# Fitting a minibinder to a helical face of flavodoxin

The site on Acetobacterium flavodoxin posed a problem of mixed chemistry. Its helices presented leucine, phenylalanine, isoleucine and alanine side chains among lysines, acidic residues and polar loops. A binder had to cover the nonpolar surface while leaving the neighbouring polar groups with either water or a suitable partner.

Target sequence: MMKTAVIYATKTKHSKKLAEAIGLFLNTTAQDIAKNPALDDVDLLFIVGGIYGGASMPELLSYIKTFEAPMPKYAALVTSCASGSQRQTVVCNILEEKGVKVLDEFVCKGRILFVSATHPNAKDLKAAIDFAQKIVAGV

Starting minibinder, 67 residues: QEENRMSPEMREEFLKRFEEAIEAIEKGKMTADEAYYEMYEFVGDNEAAKRLLRYIAEEIIEYARSR

Co-folded model of the target and the binder:
Amino acid sequence: MMKTAVIYATKTKHSKKLAEAIGLFLNTTAQDIAKNPALDDVDLLFIVGGIYGGASMPELLSYIKTFEAPMPKYAALVTSCASGSQRQTVVCNILEEKGVKVLDEFVCKGRILFVSATHPNAKDLKAAIDFAQKIVAGV
Amino acid sequence: QEENRMSPEMREEFLKRFEEAIEAIEKGKMTADEAYYEMYEFVGDNEAAKRLLRYIAEEIIEYARSR
Repeated sequence: MMKTAVIYATKTKHSKKLAEAIGLFLNTTAQDIAKNPALDDVDLLFIVGGIYGGASMPELLSYIKTFEAPMPKYAALVTSCASGSQRQTVVCNILEEKGVKVLDEFVCKGRILFVSATHPNAKDLKAAIDFAQKIVAGV
Repeated sequence: QEENRMSPEMREEFLKRFEEAIEAIEKGKMTADEAYYEMYEFVGDNEAAKRLLRYIAEEIIEYARSR
């Protein structure tokens, strides 16, 4: 059985809601990187992060730069962005440099009708859970 | 315990039924309440599935209203 963890970094509720849905689906607690969670003995790491101003949160980048052996074997990226086309490219590059294999990335477009539409709708949650299932089934 | 986690089979069925609920709402075949109750009956006593369903229930309701 692959030990799976879910972490998230967010300025809004969007990434948190995606991460919590994935965590509930996989029976693991989604962890906020602001709490500096320990990720010992993780085989598969889901990283849920938003793109803000074209970039990942600096706090997320700092967190993953501190990863030391033993590294997770695999990562999967779940990305929230307003355009629906931006990716966690810097996160991916750092992970691969550290020997973590990034399996795939799911990009979720933000639902923006002012501030009240900053969280995913039912289809977004379904798609994120579908992605999580695909990743778990492939390892 | 096992009632506190979803088996691989239950995960697949949960996703299938979640997709069917979304489609039924989109096609006007079900209200949000009807779609929720179909899933509620499916998840039964499985606590992990019940927690996930409760977590997504608001979004199912909001999705139906946004149509």

Every structure and binding effect described here was predicted by computation, and none was measured. The starting binder met the target mainly through helices 1 and 3. At each step, a script made one or more substitutions in the baseline, meaning the best design up to that point.

## 1. I60A

Binder I60, in helix 3, only grazed target A122. With I60A, predicted binding came out weaker than for the baseline, and the substitution was dropped. The variant could not be placed reliably on the target. Since isoleucine made so little direct contact, its bulk may have supported the binder's own helix packing.

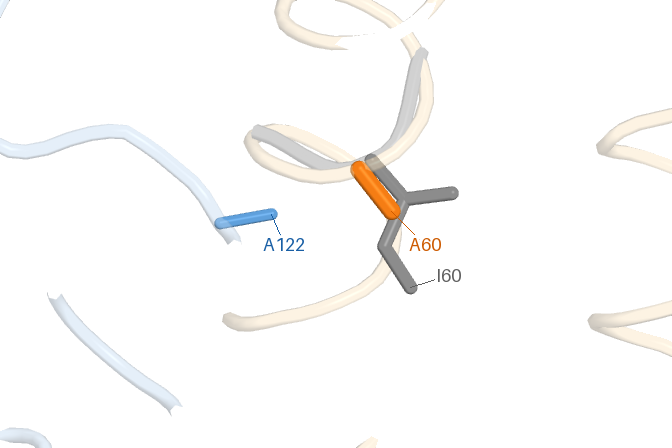
I60A near target A122, with the old side chain in gray, the new one in orange and the target in blue. Here and below, any dashes link polar atoms that lie close in one sampled model; only those that persist from model to model count as bonds in the text.

## 2. E59N

Binder E59, in helix 3, formed a salt bridge with target K17, hydrogen-bonded to H119 and rested against A122 and L125. The prediction for E59N was that binding went sharply up, and this variant became the baseline.

N59 hydrogen-bonded to target K17 and the backbone of P120 while staying against L125. Elsewhere, binder F18 reached target L125, and binder Y55 gained a backbone hydrogen bond with target K17. The shorter, neutral amide probably suited the target loop better and let neighbouring residues settle closer.

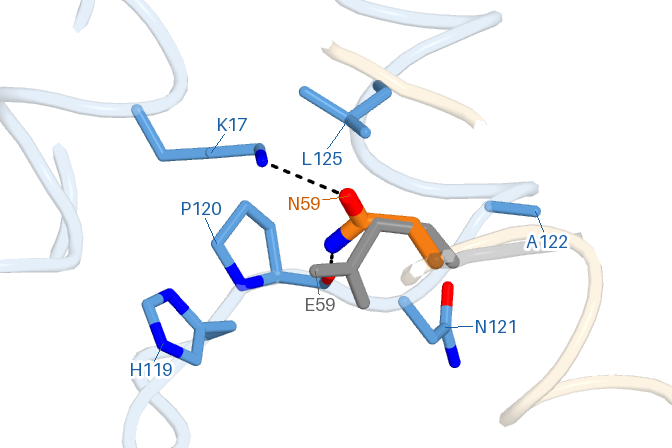
E59N among target K17, H119, P120, A122 and L125.

## 3. L15N

Binder L15, in helix 1, lay against target F25, K126, I129 and Q133. Introducing L15N greatly lowered the predicted affinity, so leucine stayed. No dependable bound arrangement emerged. Asparagine is close to leucine in size, but burying its amide on this largely nonpolar patch would likely cost hydrogen bonds to water without replacing them.

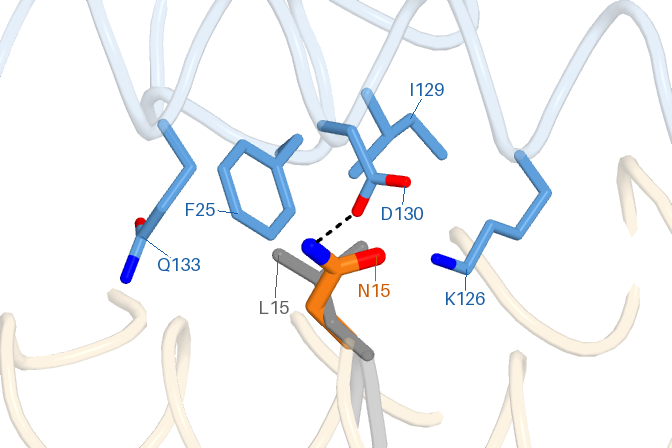
L15N beside target F25, K126, I129 and Q133.

## 4. R51I

Binder R51, in helix 3, made only glancing contact with target L24. With R51I, computed binding came out far weaker than for the baseline, which was retained. Isoleucine did settle against target L24, so the contacts did not explain the loss.

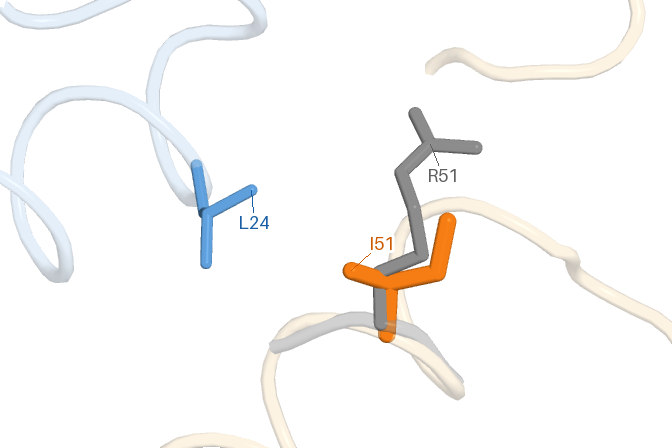
R51I next to target L24.

## 5. I56V/Y63F

In helix 3, binder I56 touched target L125, and binder Y63 covered target N121, A122 and K123. For I56V/Y63F, predicted binding was steeply down, and the pair was discarded.

V56 still met target L125, while F63 kept target A122 and K123 but lost N121. Removing a methyl group and a hydroxyl may have loosened the fit, although their effects could not be separated.

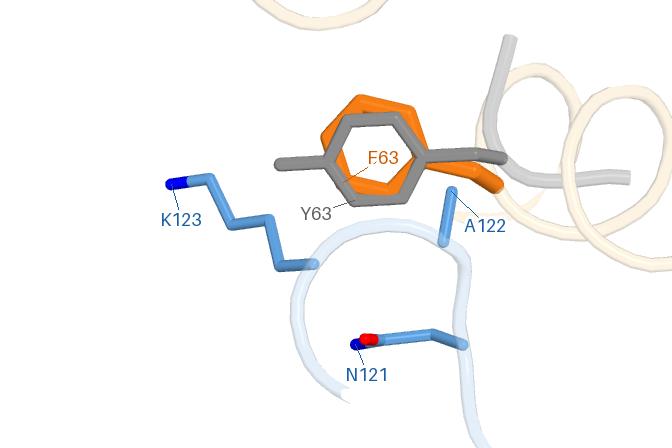
Y63F with target N121, A122 and K123.

## 6. R11N/Y63I

Binder R11, in helix 1, lay along target F25 and L26 and hydrogen-bonded to their backbone, while binder Y63 met target N121, A122 and K123. Introducing R11N/Y63I lowered the modelled affinity severely, and the baseline stood. The variant's placement was too uncertain to assign contacts. Either smaller side chain might have fallen short of its former partners.

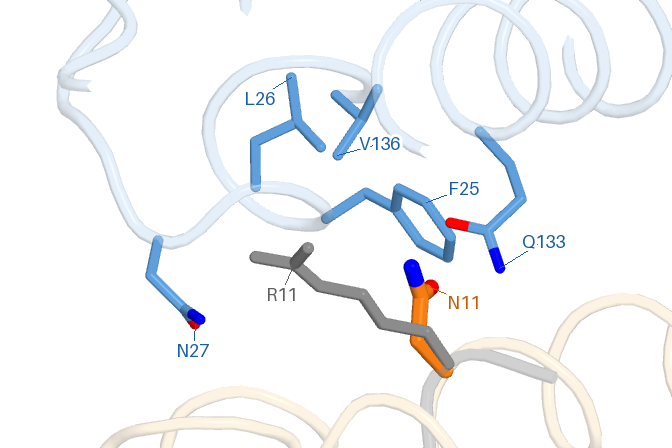
R11N laid onto the earlier design's pose, near target F25, L26 and N27.

## 7. R11Q/A48N

Binder R11 held the backbone of target F25 and L26, and binder A48, in helix 3, just brushed target N27. With R11Q/A48N, predicted binding came out stronger than for the baseline, and both substitutions were carried forward.

Q11 kept the packing and backbone hydrogen bond at target F25 but let go of L26. N48 hydrogen-bonded to target N27, and binder R51 now leaned on target L24. The new pairing of amides was a plausible source of the gain, but neither substitution was tested alone.

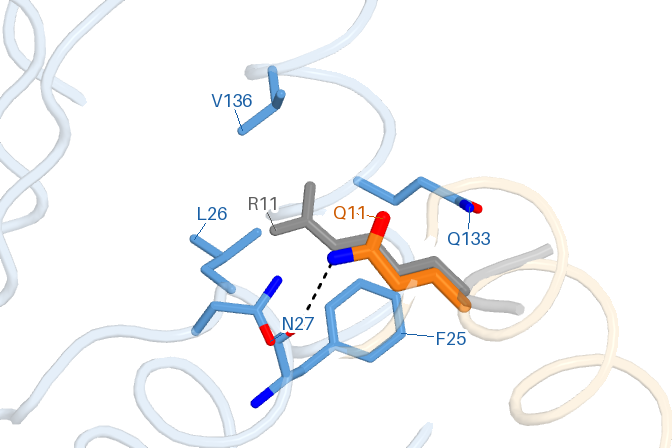
R11Q near target F25, L26 and N27.

## 8. F18R

Binder F18, in helix 1, rested on target A122, L125 and K126. The computed call for F18R was that binding fell heavily, so phenylalanine remained. No trustworthy model of the complex resulted. Arginine probably matched this nonpolar surface poorly, and it would also have brought positive charge close to target K126.

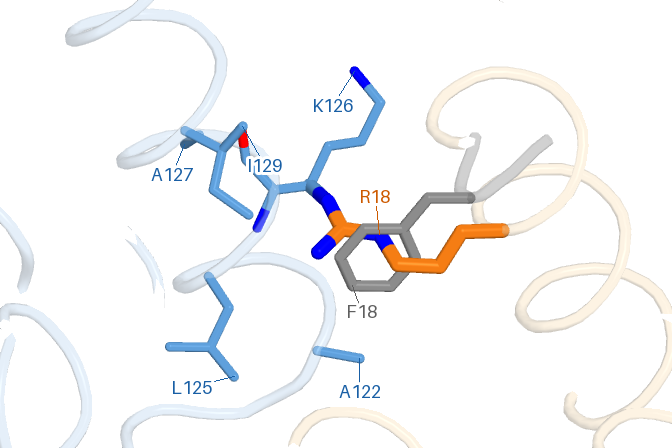
F18R facing target A122, L125 and K126.

## 9. R5E/N48L

Binder R5, in a loop, touched target N27, the same residue to which binder N48 hydrogen-bonded. Introducing R5E/N48L cut the predicted affinity by a wide margin, and the pair was set aside.

E5 scarcely reached target N27. L48 contacted target L24 and N27, but its side chain could not hydrogen-bond, and binder F18 lost target L125. The missing polar link may have mattered, though this step alone could not divide the blame.

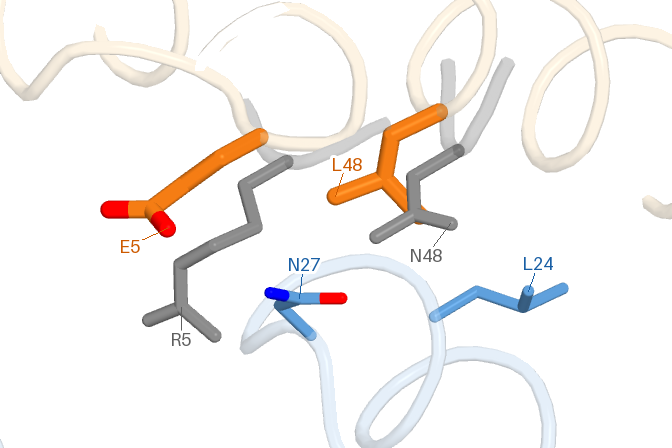
R5E/N48L around target L24 and N27.

## 10. Y55F

Binder Y55, in helix 3, lay across target K17, E20 and L24, with a hydrogen bond to E20 and a backbone hydrogen bond with K17. With Y55F, modelled binding came out much weaker than for the baseline, and the substitution was not kept.

F55 retained the packing and added target A21, but lacked the hydrogen bonds. Binder N59 also lost its bond to target K17, and binder Y63 lost target N121. Keeping a bulky ring without its polar anchor may have unsettled helix 3.

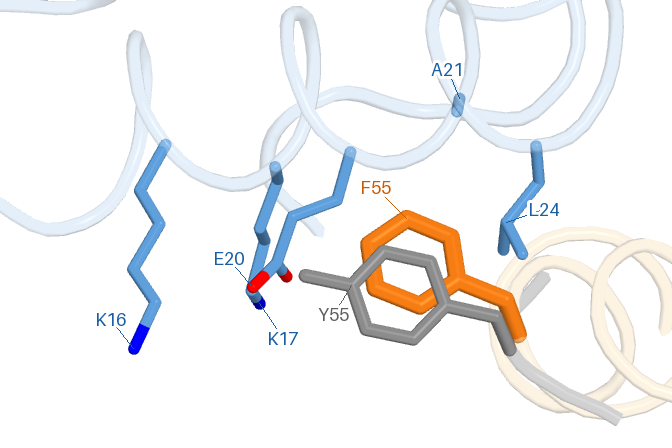
Y55F against target K17, E20, A21 and L24.

## 11. Y55L

Binder Y55 again started against target K17, E20 and L24, with its hydrogen bonds intact. For Y55L, predicted binding was up, and the variant became the baseline.

L55 contacted target K17, E20 and A21 and preserved the backbone hydrogen bond with K17. Binder E58 gained a salt bridge to target K17 and binder N59 reached target A122, although binder Y63 lost target N121. The hydrogen bond to target E20 was therefore dispensable in the model. The smaller leucine probably allowed a polar network around target K17 that phenylalanine disturbed.

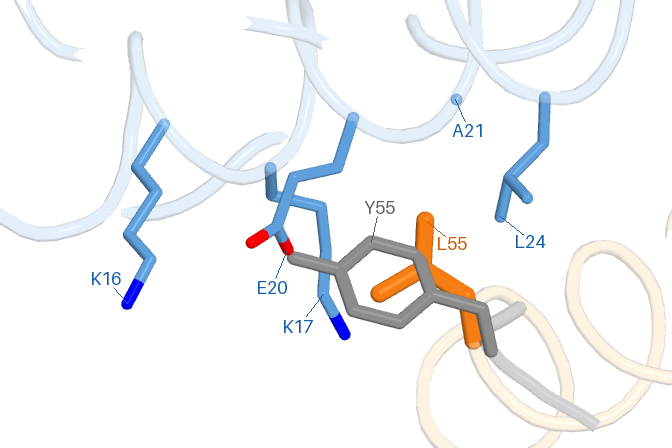
Y55L against target K17, E20, A21 and L24.

## 12. R5E

Binder R5 rested on target N27 from its loop. Introducing R5E alone left the predicted affinity about where it was, and the baseline was unchanged. E5 maintained the contact, and binder Y63 regained target N121. This tolerance pointed to N48L as the likelier cause of the loss in step 9, though the baseline had since changed at position 55.

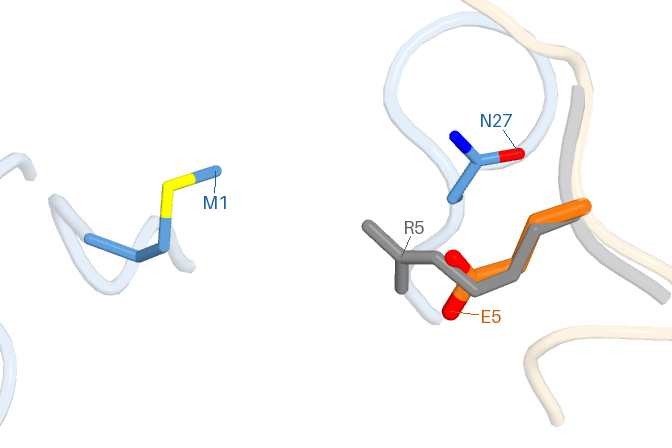
R5E with target M1 and N27.

## 13. D45S

Binder D45 sat in a loop and had no persistent contact with the target. With D45S, computed binding came out about equal to the baseline, so aspartate stayed. Serine found no lasting partner either, which probably explained why removing the charge mattered little.

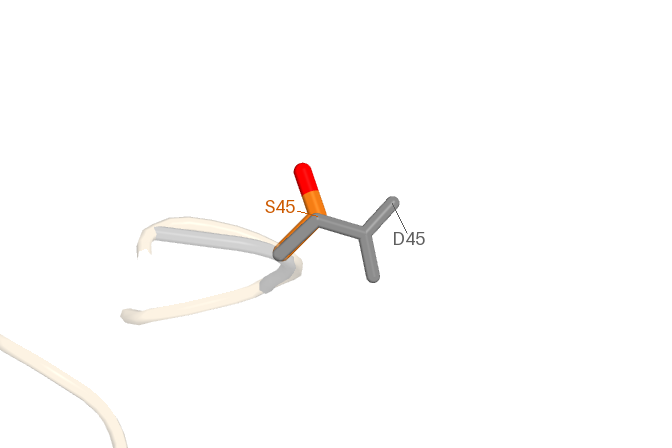
D45S, with no target residue close enough to be drawn.

## 14. I22L

Binder I22, in helix 1, touched target A122, K123 and K126. The predicted call for I22L was that binding stayed essentially flat, and it was not adopted. L22 kept target A122 and K123 but lost K126, while binder N59 added packing against target K17. Either isomer seemed able to cover the alanine and nearby lysine hydrocarbon.

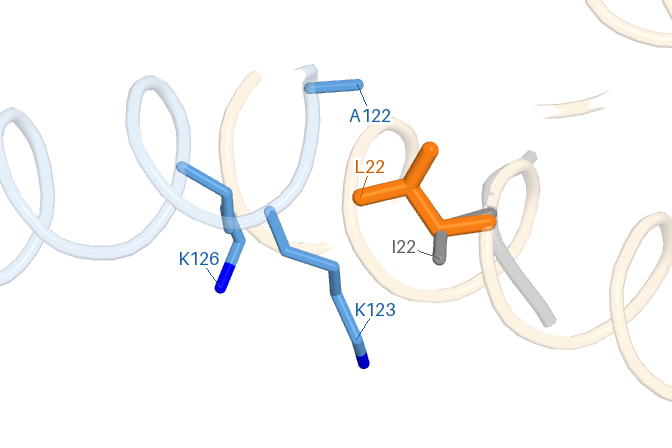
I22L beside target A122, K123 and K126.

## 15. R54E

Binder R54 lay in helix 3 without consistently engaging the target. Introducing R54E roughly preserved the expected affinity, and the baseline stood. E54 likewise made no sustained contact, although binder N59 slipped off target A122. The charge reversal was probably tolerated because it lay outside the contact surface.

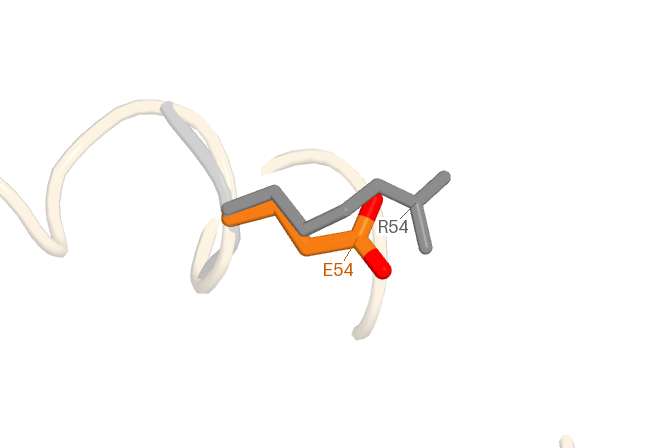
R54E, with no target residue near enough to be shown.

## 16. L15F/E19Y

In helix 1, binder L15 nestled among target F25, K126, I129 and Q133, and binder E19 formed a salt bridge with target K126. With L15F/E19Y, predicted binding came out far weaker than for the baseline, and the pair was rejected.

The variant had no reliable docked position. Phenylalanine may have crowded the leucine's site, and tyrosine could not supply the salt bridge, but neither effect was isolated.

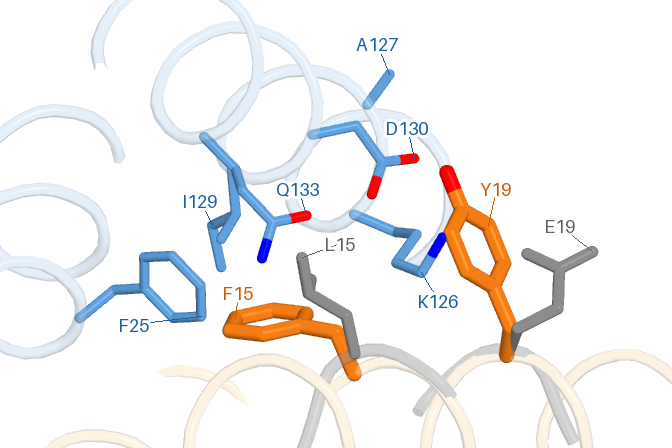
L15F/E19Y laid onto the earlier design's pose, near target F25, K126, I129 and Q133.

## The resulting design

The best design was the baseline set in step 11, carrying R11Q/A48N/Y55L/E59N. It was predicted to bind far better than the starting design, and its interface was modelled with confidence.

Final sequence: QEENRMSPEMQEEFLKRFEEAIEAIEKGKMTADEAYYEMYEFVGDNENAKRLLRLIAENIIEYARSR

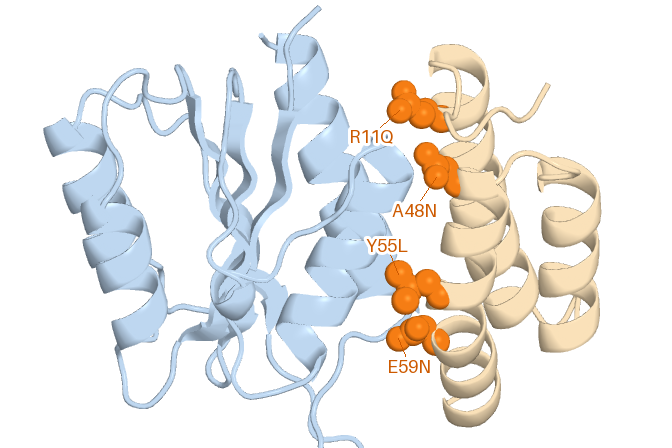
The whole final complex, with the target in pale blue, the binder in pale orange and side chains that differ from the start as orange spheres.

## What this target wanted from a binder

The predictions favored a nonpolar centre. Binder L15 covered target F25 and I129, binder F18 and I56 met target L125, and binder L52 lay on target A21, L24 and F25. Nearby, binder position 22 accepted isoleucine or leucine, while binder E19 and E26 paired with target K126 and K123, respectively.

Around that centre, the models favored compact side chains and neutral hydrogen-bonding groups. Asparagine at binder position 59, linking target K17 and the P120 backbone, gave the clearest gain. Leucine at binder position 55 outperformed both aromatic residues and came with a salt bridge from binder E58 to target K17. Binder Q11 and N48 were favored as a pair, engaging the target's F25 backbone and N27.

The binder substitutions to avoid, by these predictions, were L15N and F18R in the nonpolar centre, along with Y55F, R51I and I60A. The last two showed that a residue with little target contact could still matter. Changes at binder positions 19, 56 and 63, as well as R11N, L15F and N48L, fared poorly but were tested only in pairs. Binder positions 5, 45 and 54 tolerated the charge changes tried, with no clear predicted benefit.